Substitutions in a nanobody against a thymidylate kinase-like protein

Our target is a thymidylate kinase-like domain-containing protein from a marine sediment metagenome.

Target sequence: MEQLIIFEGISGGGKTTLFTPVHRARNYEDLHIHRFTPTQWVYAQLHDRSVKVEQLQAVEQALEKIVPTLVVWCRPDPQVALDRKLAEGDPNLMEGDFVKADHLYWRYFNEVSTFTRVIELATDKLSVDTCVEIIIEVLREYEDPRS

Starting nanobody, numbered sequentially along its chain: DVQLVESGGGLVQAGGSLRVSCAASGRTLLLYAIGWFRQAPGKEREFVAAINWNSGYTYYADSVKGRFTISRDSAKNTVYLQMNSLKPEDTAVYYCAAIRPGSRLRPAEASNYDYWGQGTQVTVSS

Structure prediction before any mutation:
């Protein structure tokens, strides 16, 4: 297990699409997680549930001490993400208001999260191959920090 | 590594226009955002404008909104700052800077920028 890669963001954001090609390019040597502390906080806000922010922060900090961790924030235009989900015929979405959900992810990453390695990918503007290339280069740069 | 080279600075009369350019080279796949900062003599460096490399989303300081436009040409790895309605108080050295992935995006915070150009002088005469 070389690194931990956490795929995050709203539904329709490309998390699943990137999951397998990144795994393959890394020879399945990394651990992947689909959604973690950011989604737990965002969904709590969307559904008026309380969450202990201190616990989320403690989990993030503890995880980074155990394994090199990269959060991949898949962030398309929220209307594009909604249109994708509607075209798939998936009407029971946890986000509800995709614009509000996108803003809540932004707030989490900028105001709450303690993760030190987060990349934001415009998955509505970048091809799958380009997103994979960026992720692989960020992982490689950590392993060889010459730049 | 990413290298940044500014160009297009010069002398212009108040009310005039000028376009400065920032050419990026090296490992540009890893460019996340490019910003412009400026520094007048005896003053602190201040944020002017920034553009997210991939999304194209733009940010402007209040002092330049409506007068300056930041844009990019990804085929040429170049960012432009079009400066219109120039005032003497816009006189400064203009610096291009870049943020790489893995940093939190706070485009107005100079400490978040990993790479800096050498600067180009813009002088606005009254």
């Amino acid at each position: 297990m070389e690194q931990l890669i956490i795929f995050e963001g709203i539904s329709g954001g490309g998390k699943t699409t990137l999951f397998t090609p990144v795994h393959r390019a890394r020879n399945y040597e990394d651990l992947h997680i689909h959604r973690f502390t950011p989604t737990q906080w965002v969904y709590a806000q969307l559904h008026d549930r309380s969450v202990k922010v201190e616990q989320l922060q403690a989990v993030e900090q503890a995880l980074e001490k155990i394994v090199p961790t990269l959060v991949v924030w898949c962030r398309p235009d929220p209307q594009v993400a909604l249109d994708r989900k509607l075209a798939e015929g998936d009407p029971n979405l946890m986000e509800g208001d995709f614009v509000k959900a996108d803003h809540l992810y932004w707030r989490y990453f900028n105001e709450v999260s303690t993760f030190t390695r987060v990349i934001e990918l415009a998955t509505d503007k970048l091809s799958v191959d380009t997103c994979v290339e960026i992720i692989i280069e960020v992982l490689r740069e950590y392993e060889d920090p010459r730049s | 590594d990413v290298q940044l080279v500014e160009s297009g600075g010069g002398l212009v009369q108040a009310g005039g226009s000028l376009r400065v350019s920032c050419a990026a080279s090296g490992r540009t796949l890893l460019l996340y955002a490019i910003g412009w900062f400026r520094q007048a003599p005896g003053k602190e460096r201040e944020f002017v404008a920034a553009i997210n490399w991939n999304s194209g989303y733009t940010y402007y300081a209040d002092s330049v909104k409506g007068r300056f436009t930041i844009s990019r040409d990804s085929a040429k790895n170049t960012v432009y700052l079009q400066m219109n309605s120039l005032k003497p108080e816009d006189t400064a050295v203009y610096y291009c800077a870049a943020i790489r992935p893995g940093s939190r995006l706070r485009p107005a915070e100079a400490s978040n920028y990993d790479y800096w150009g050498q600067g180009t002088q813009v002088t606005v005469s009254s």

All the structures and binding outcomes here come from computation, and none has been measured.

We begin with S55T + R104P, which is predicted to bind worse than the starting design. The nanobody's Ser55, in CDR2, only grazes target Ala122 and Lys125, while its Arg104, in CDR3, brushes Phe109, Asn110 and nearby residues. The mutant cannot be placed confidently, so we cannot say which substitution is responsible.

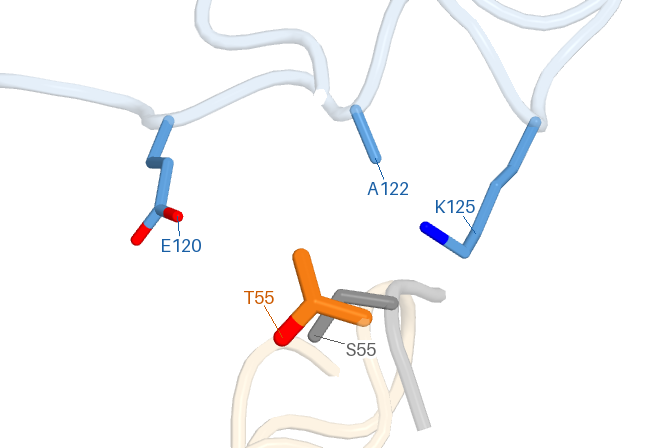
S55T near target Glu120, Ala122 and Lys125, with the old side chain in gray, the new one in orange and target residues in blue. Each close-up shows one of several predicted models, with close polar atoms joined by dashes; some don't hold up in repeat predictions, and the text doesn't count them.

With I34V + N54Y, predicted binding is about the same. The nanobody's Ile34 has no steady contact, and its Asn54 rests against target Leu126. The pose with the bulkier tyrosine is uncertain, and we keep the starting design as the running best.

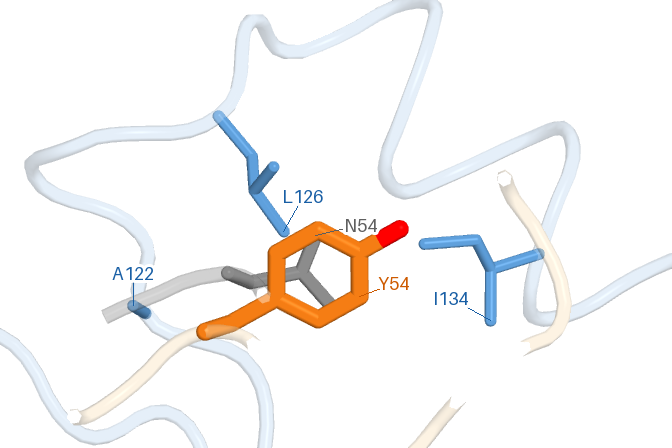
N54Y near target Ala122, Leu126 and Ile134.

G102F + L105P is expected to hurt. In CDR3, Gly102 skims the target from Thr116 to Ile119, and Leu105 lightly touches Asn110 and Glu120. Adding a ring and restricting the backbone could both distort the loop, though there is no reliable pose to check.

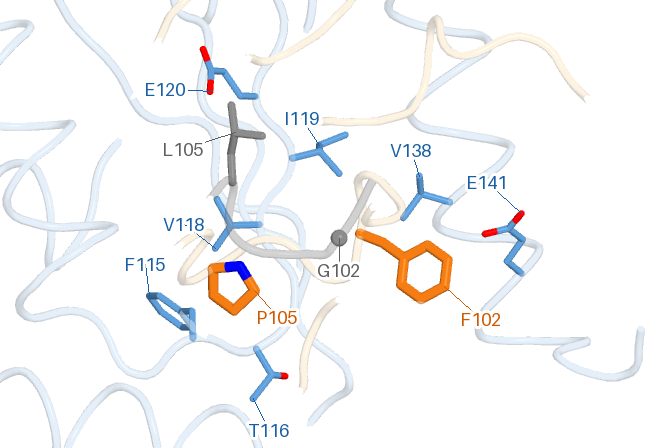
G102F + L105P near target Thr116, Val118, Ile119 and Glu120.

For L29T + L105F, predicted binding is weaker. The nanobody's Leu29, in CDR1, lies against Glu133 and Ile134 on a target helix. Shorter, polar threonine may give up that packing, but the placement is uncertain and position 105 changes too.

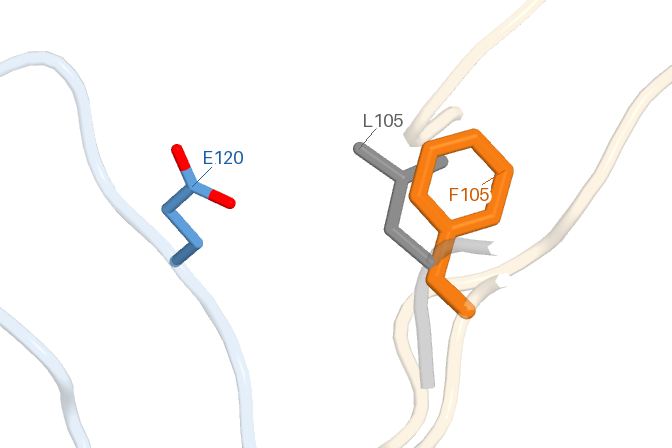
L105F near target Glu120, with the mutant laid onto the earlier design's pose.

L29Y + L105Y is also predicted to bind worse. The same leucines now both become tyrosine, and no dependable pose emerges. Perhaps leucine's shape matters at one of these sites, since extra bulk brings no benefit here.

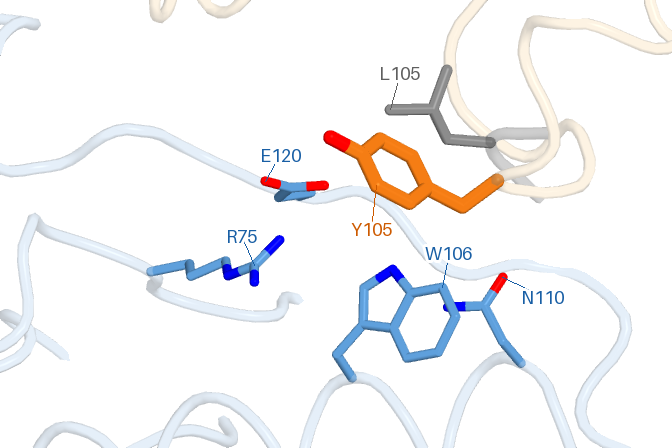
L105Y near target Arg75, Trp106, Asn110 and Glu120, with the mutant laid onto the earlier design's pose.

Next, L30F + R106S is predicted to bind more weakly. The nanobody's Leu30 sits against target Glu137, and its Arg106 hydrogen-bonds to the backbone of Asn110. Serine probably cannot reach as far, and phenylalanine may fit the helix poorly, but the model leaves both possibilities open.

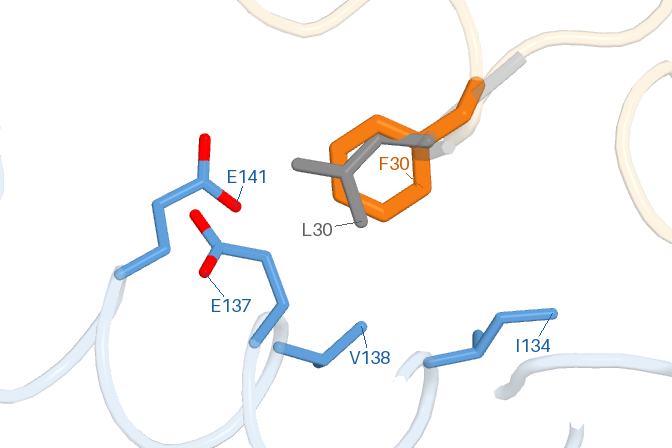
L30F near target Ile134, Glu137, Val138 and Glu141.

Y32K, on its own, is expected to hurt. Tyr32 in CDR1 both leans on target Glu120 and hydrogen-bonds to it. You might think lysine would suit that acid, yet the mutant has no convincing pose. Opposite charge alone apparently does not replace a well-placed polar group.

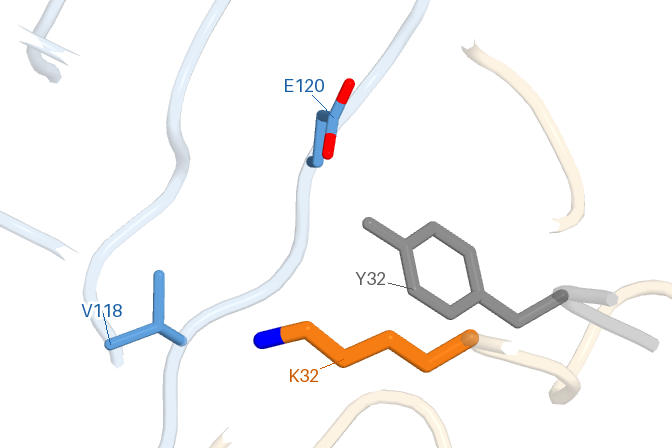
Y32K near target Val118 and Glu120.

With S103D + L105F, predicted binding is weaker. The nanobody's Ser103 only grazes target Val118, and Leu105 is also lightly engaged. An acid beside a hydrophobic residue could be costly, but phenylalanine comes with it, and the unresolved pose cannot separate their effects.

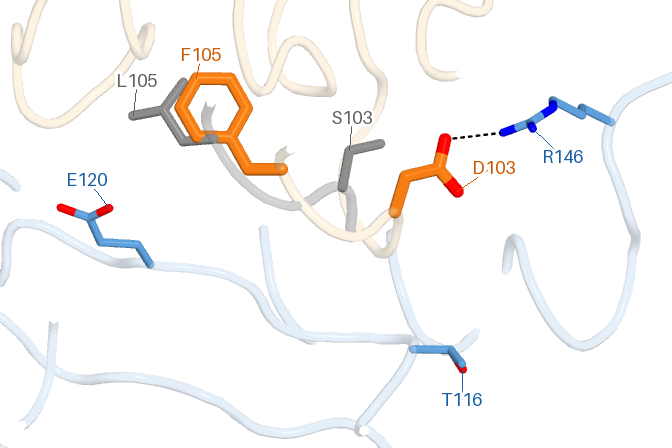
S103D + L105F near target Thr116, Glu120 and Arg146.

R104M leaves predicted binding essentially unchanged. Methionine settles against target Thr116, replacing the arginine's glancing contacts, while the nanobody's Pro101 loses its packing on Val138. The gain and loss may cancel, and the positive charge at 104 seems dispensable.

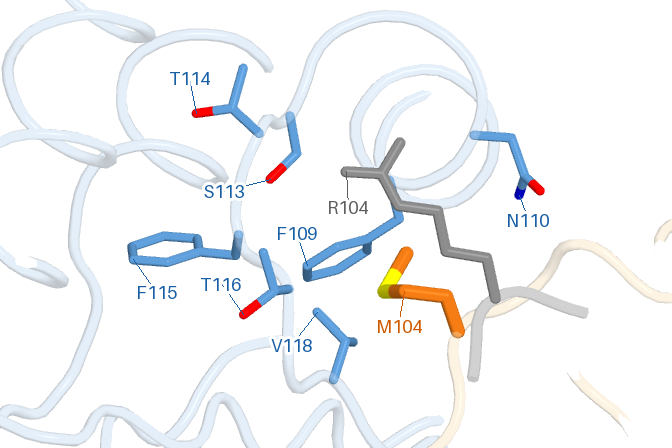
R104M near target Phe109, Asn110, Phe115 and Thr116.

S103Y likewise makes little predicted difference. A large ring replaces the serine beside target Val118, but without a trustworthy pose, contacts cannot explain why it is tolerated.

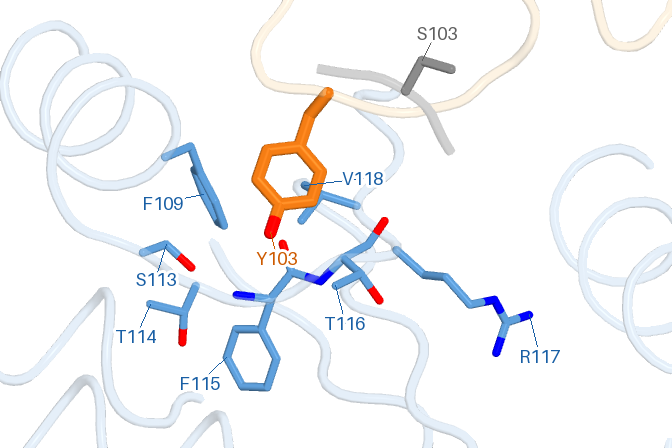
S103Y near target Thr116, Arg117 and Val118, with the mutant laid onto the earlier design's pose.

L29Y + N54L is predicted to bind worse. It alters the residues that meet target Glu133, Ile134 and Leu126. Leucine beside Leu126 sounds reasonable, but the placement is doubtful, and any benefit could be masked by Tyr29. We still hold the starting design.

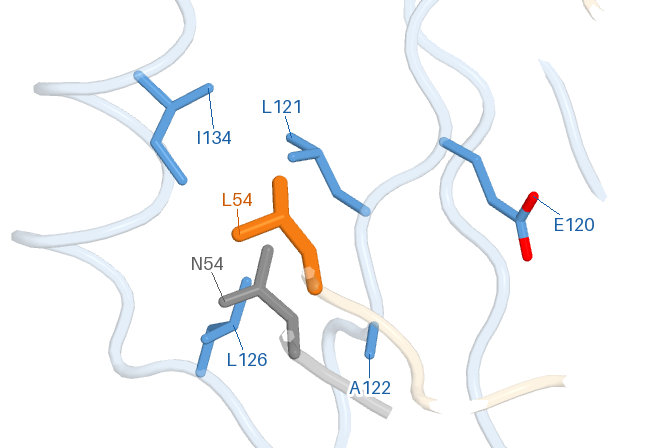
N54L near target Glu120, Leu121, Ala122 and Leu126.

P101A + R104P is predicted to bind far more tightly, and becomes the running best. In CDR3, Ala101 keeps the old proline's contact with target Ile119 but gives up Val138, and Pro104 now rests on Thr116. Over in CDR2, Tyr59 gains packing against target Trp106. Proline restricts the backbone, so relocating it may let the loop sit better. Remember that R104P fared worse alongside S55T, so the credit belongs to this pair.

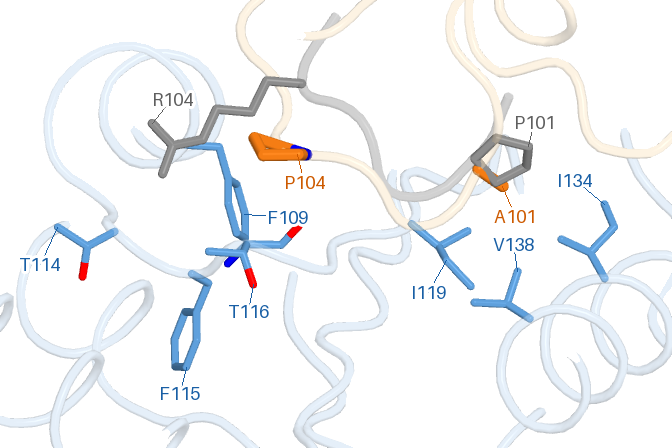
P101A + R104P near target Phe115, Thr116, Ile119 and Val138.

On that new background, S55T + R106K makes predicted binding much weaker. Thr55 gains packing on target Ala122, but where Arg106 hydrogen-bonded to the backbone of Asn110 and Ser113, lysine merely brushes Asn110. Lysine keeps the charge without arginine's broad fan of donors, which may explain the drop. Still, S55T has appeared in a weaker mutant before and could share the blame.

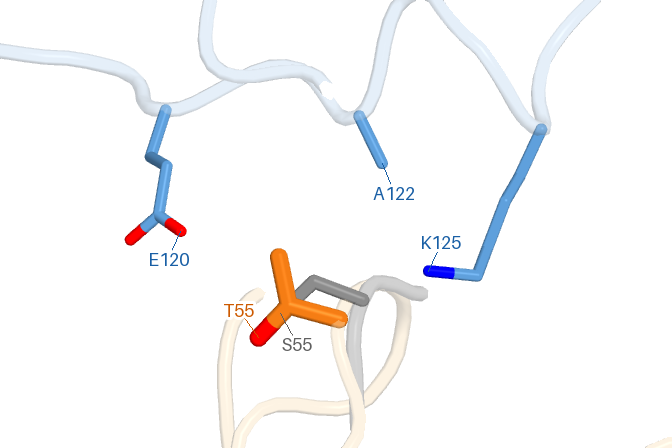
S55T near target Glu120, Ala122 and Lys125.

Y32N + P107M is expected to help greatly, and we carry both forward. Tyr32's contacts with target Glu120 give way to hydrogen bonds from Asn32 to the backbone of Val118 and Glu120. A short amide seems suited to this strand in a way that lysine is not. In CDR3, Pro107 only grazed target Asn110, whereas Met107 hydrogen-bonds to it through its own backbone, perhaps because removing proline frees an NH.

CDR2 adjusts too. Its Asn52 trades a hydrogen bond to target Glu120 for packing and bonds to Arg75, while its Ser55 picks up a bond to Glu120. We cannot divide the gain between the substitutions.

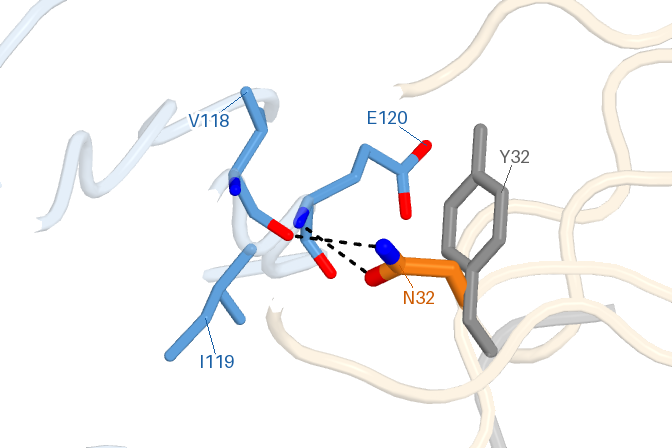
Y32N near target Val118, Ile119 and Glu120.

L30E + S103D is predicted to bind far worse. The nanobody's Leu30 was nestled against target Ile134 and Glu137. Glutamate loses the Ile134 contact and brings negative charge close to Glu137 and Glu141, where repulsion is likely. Meanwhile, Asp103 loses the backbone-to-backbone hydrogen bond that Ser103 had formed with target Val118. Either change could contribute.

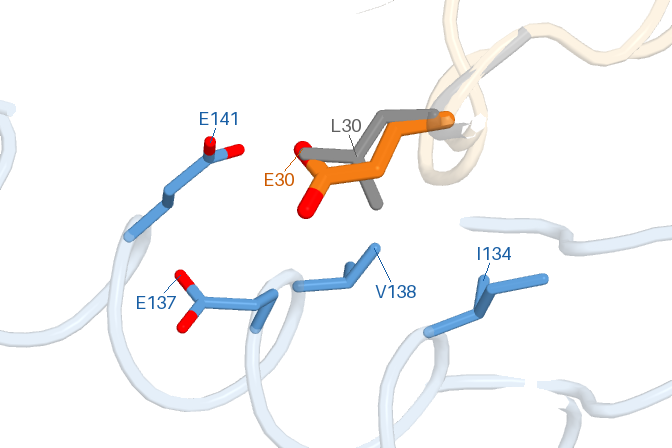
L30E near target Ile134, Glu137, Val138 and Glu141.

With N54S alone, predicted binding is stronger, and this mutant becomes the running best. Asn54 simply rested on target Leu126. Serine keeps that contact, adds packing on Ala122, and hydrogen-bonds to Glu120 and to the backbone of Glu120 and Ala122. The gain comes even though the nanobody's Ser103 loses its backbone bond to Val118. A small hydroxyl seems to tuck in where the larger tyrosine and leucine, each tested in a pair, offered no advantage.

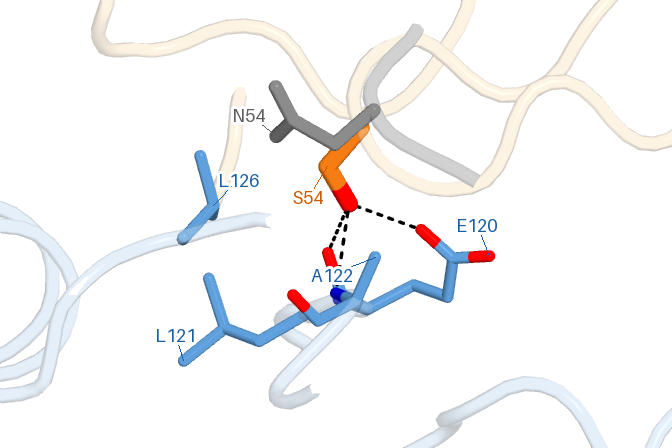
N54S near target Glu120, Leu121, Ala122 and Leu126.

For Y59W + R100K, predicted binding is roughly level, so we keep neither substitution. Trp59 still lies against target Trp106 but lacks the tyrosine's hydrogen bonds to Arg75 and Trp106, and Lys100 loses the arginine's salt bridge to Glu141. The nanobody's Ser54 also gives up its Glu120 bonds and Leu126 contact. In exchange, it packs on target Leu121, while Tyr57 in the same loop bonds to target His103 and rests on Trp106. These gains may offset the losses.

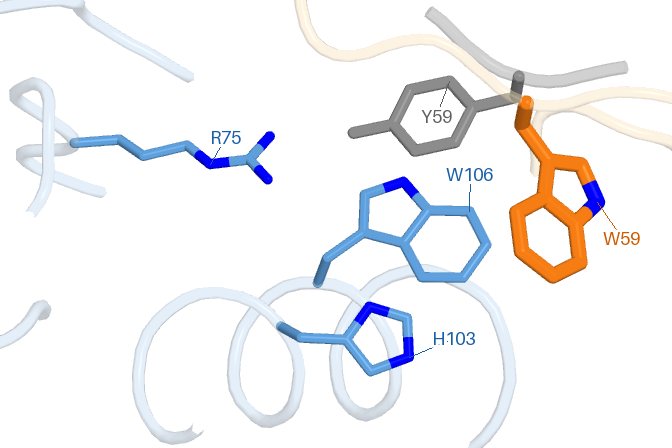
Y59W near target Arg75, His103 and Trp106.

Our best design overall therefore carries Y32N + N54S + P101A + R104P + P107M. It is predicted to bind far better than the start, with a confidently modelled interface.

Final sequence: DVQLVESGGGLVQAGGSLRVSCAASGRTLLLNAIGWFRQAPGKEREFVAAINWSSGYTYYADSVKGRFTISRDSAKNTVYLQMNSLKPEDTAVYYCAAIRAGSPLRMAEASNYDYWGQGTQVTVSS

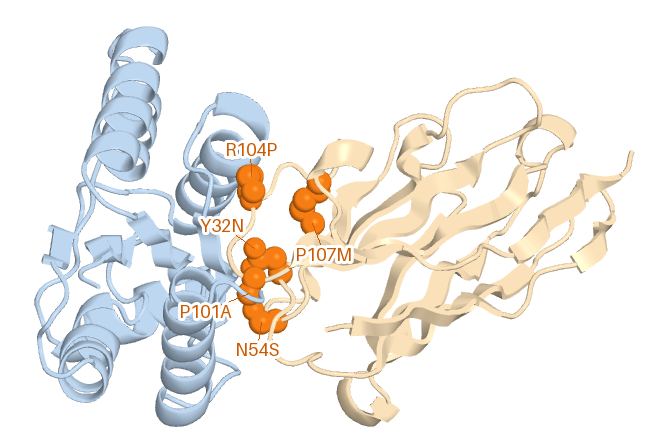
The final complex, with the target in pale blue, the nanobody in pale orange and side chains that differ from the start as orange spheres.

So what does this target want? Along its strand from Val118 to Glu120 and the loop just beyond, the predictions favor small polar side chains that can reach the backbone or Glu120: the nanobody's Asn32, Ser54 and Ser55, with Gly102 pairing backbone to backbone. On the acidic helix from Glu133 to Glu141, they favor leucines at 29 and 30 for packing, flanked by Arg27 and Arg100 in salt bridges, although Arg100 may be replaceable. Around target Arg75, Asp102 and Trp106, the nanobody's Asn52, Tyr57 and Tyr59 supply hydrogen bonds and aromatic packing.

In CDR3, the predictions favor Ala101 and Pro104 together against target Ile119 and Thr116, Leu105 against Trp73 and Val118, Arg106 reaching the backbone of Ser113, and Met107 offering its backbone to Asn110. They argue against lysine at 32 and, with the caution that these changes came in pairs, against acids at 30 or 103, threonine at 55, and replacing Leu29, Leu30, Leu105 or Arg106.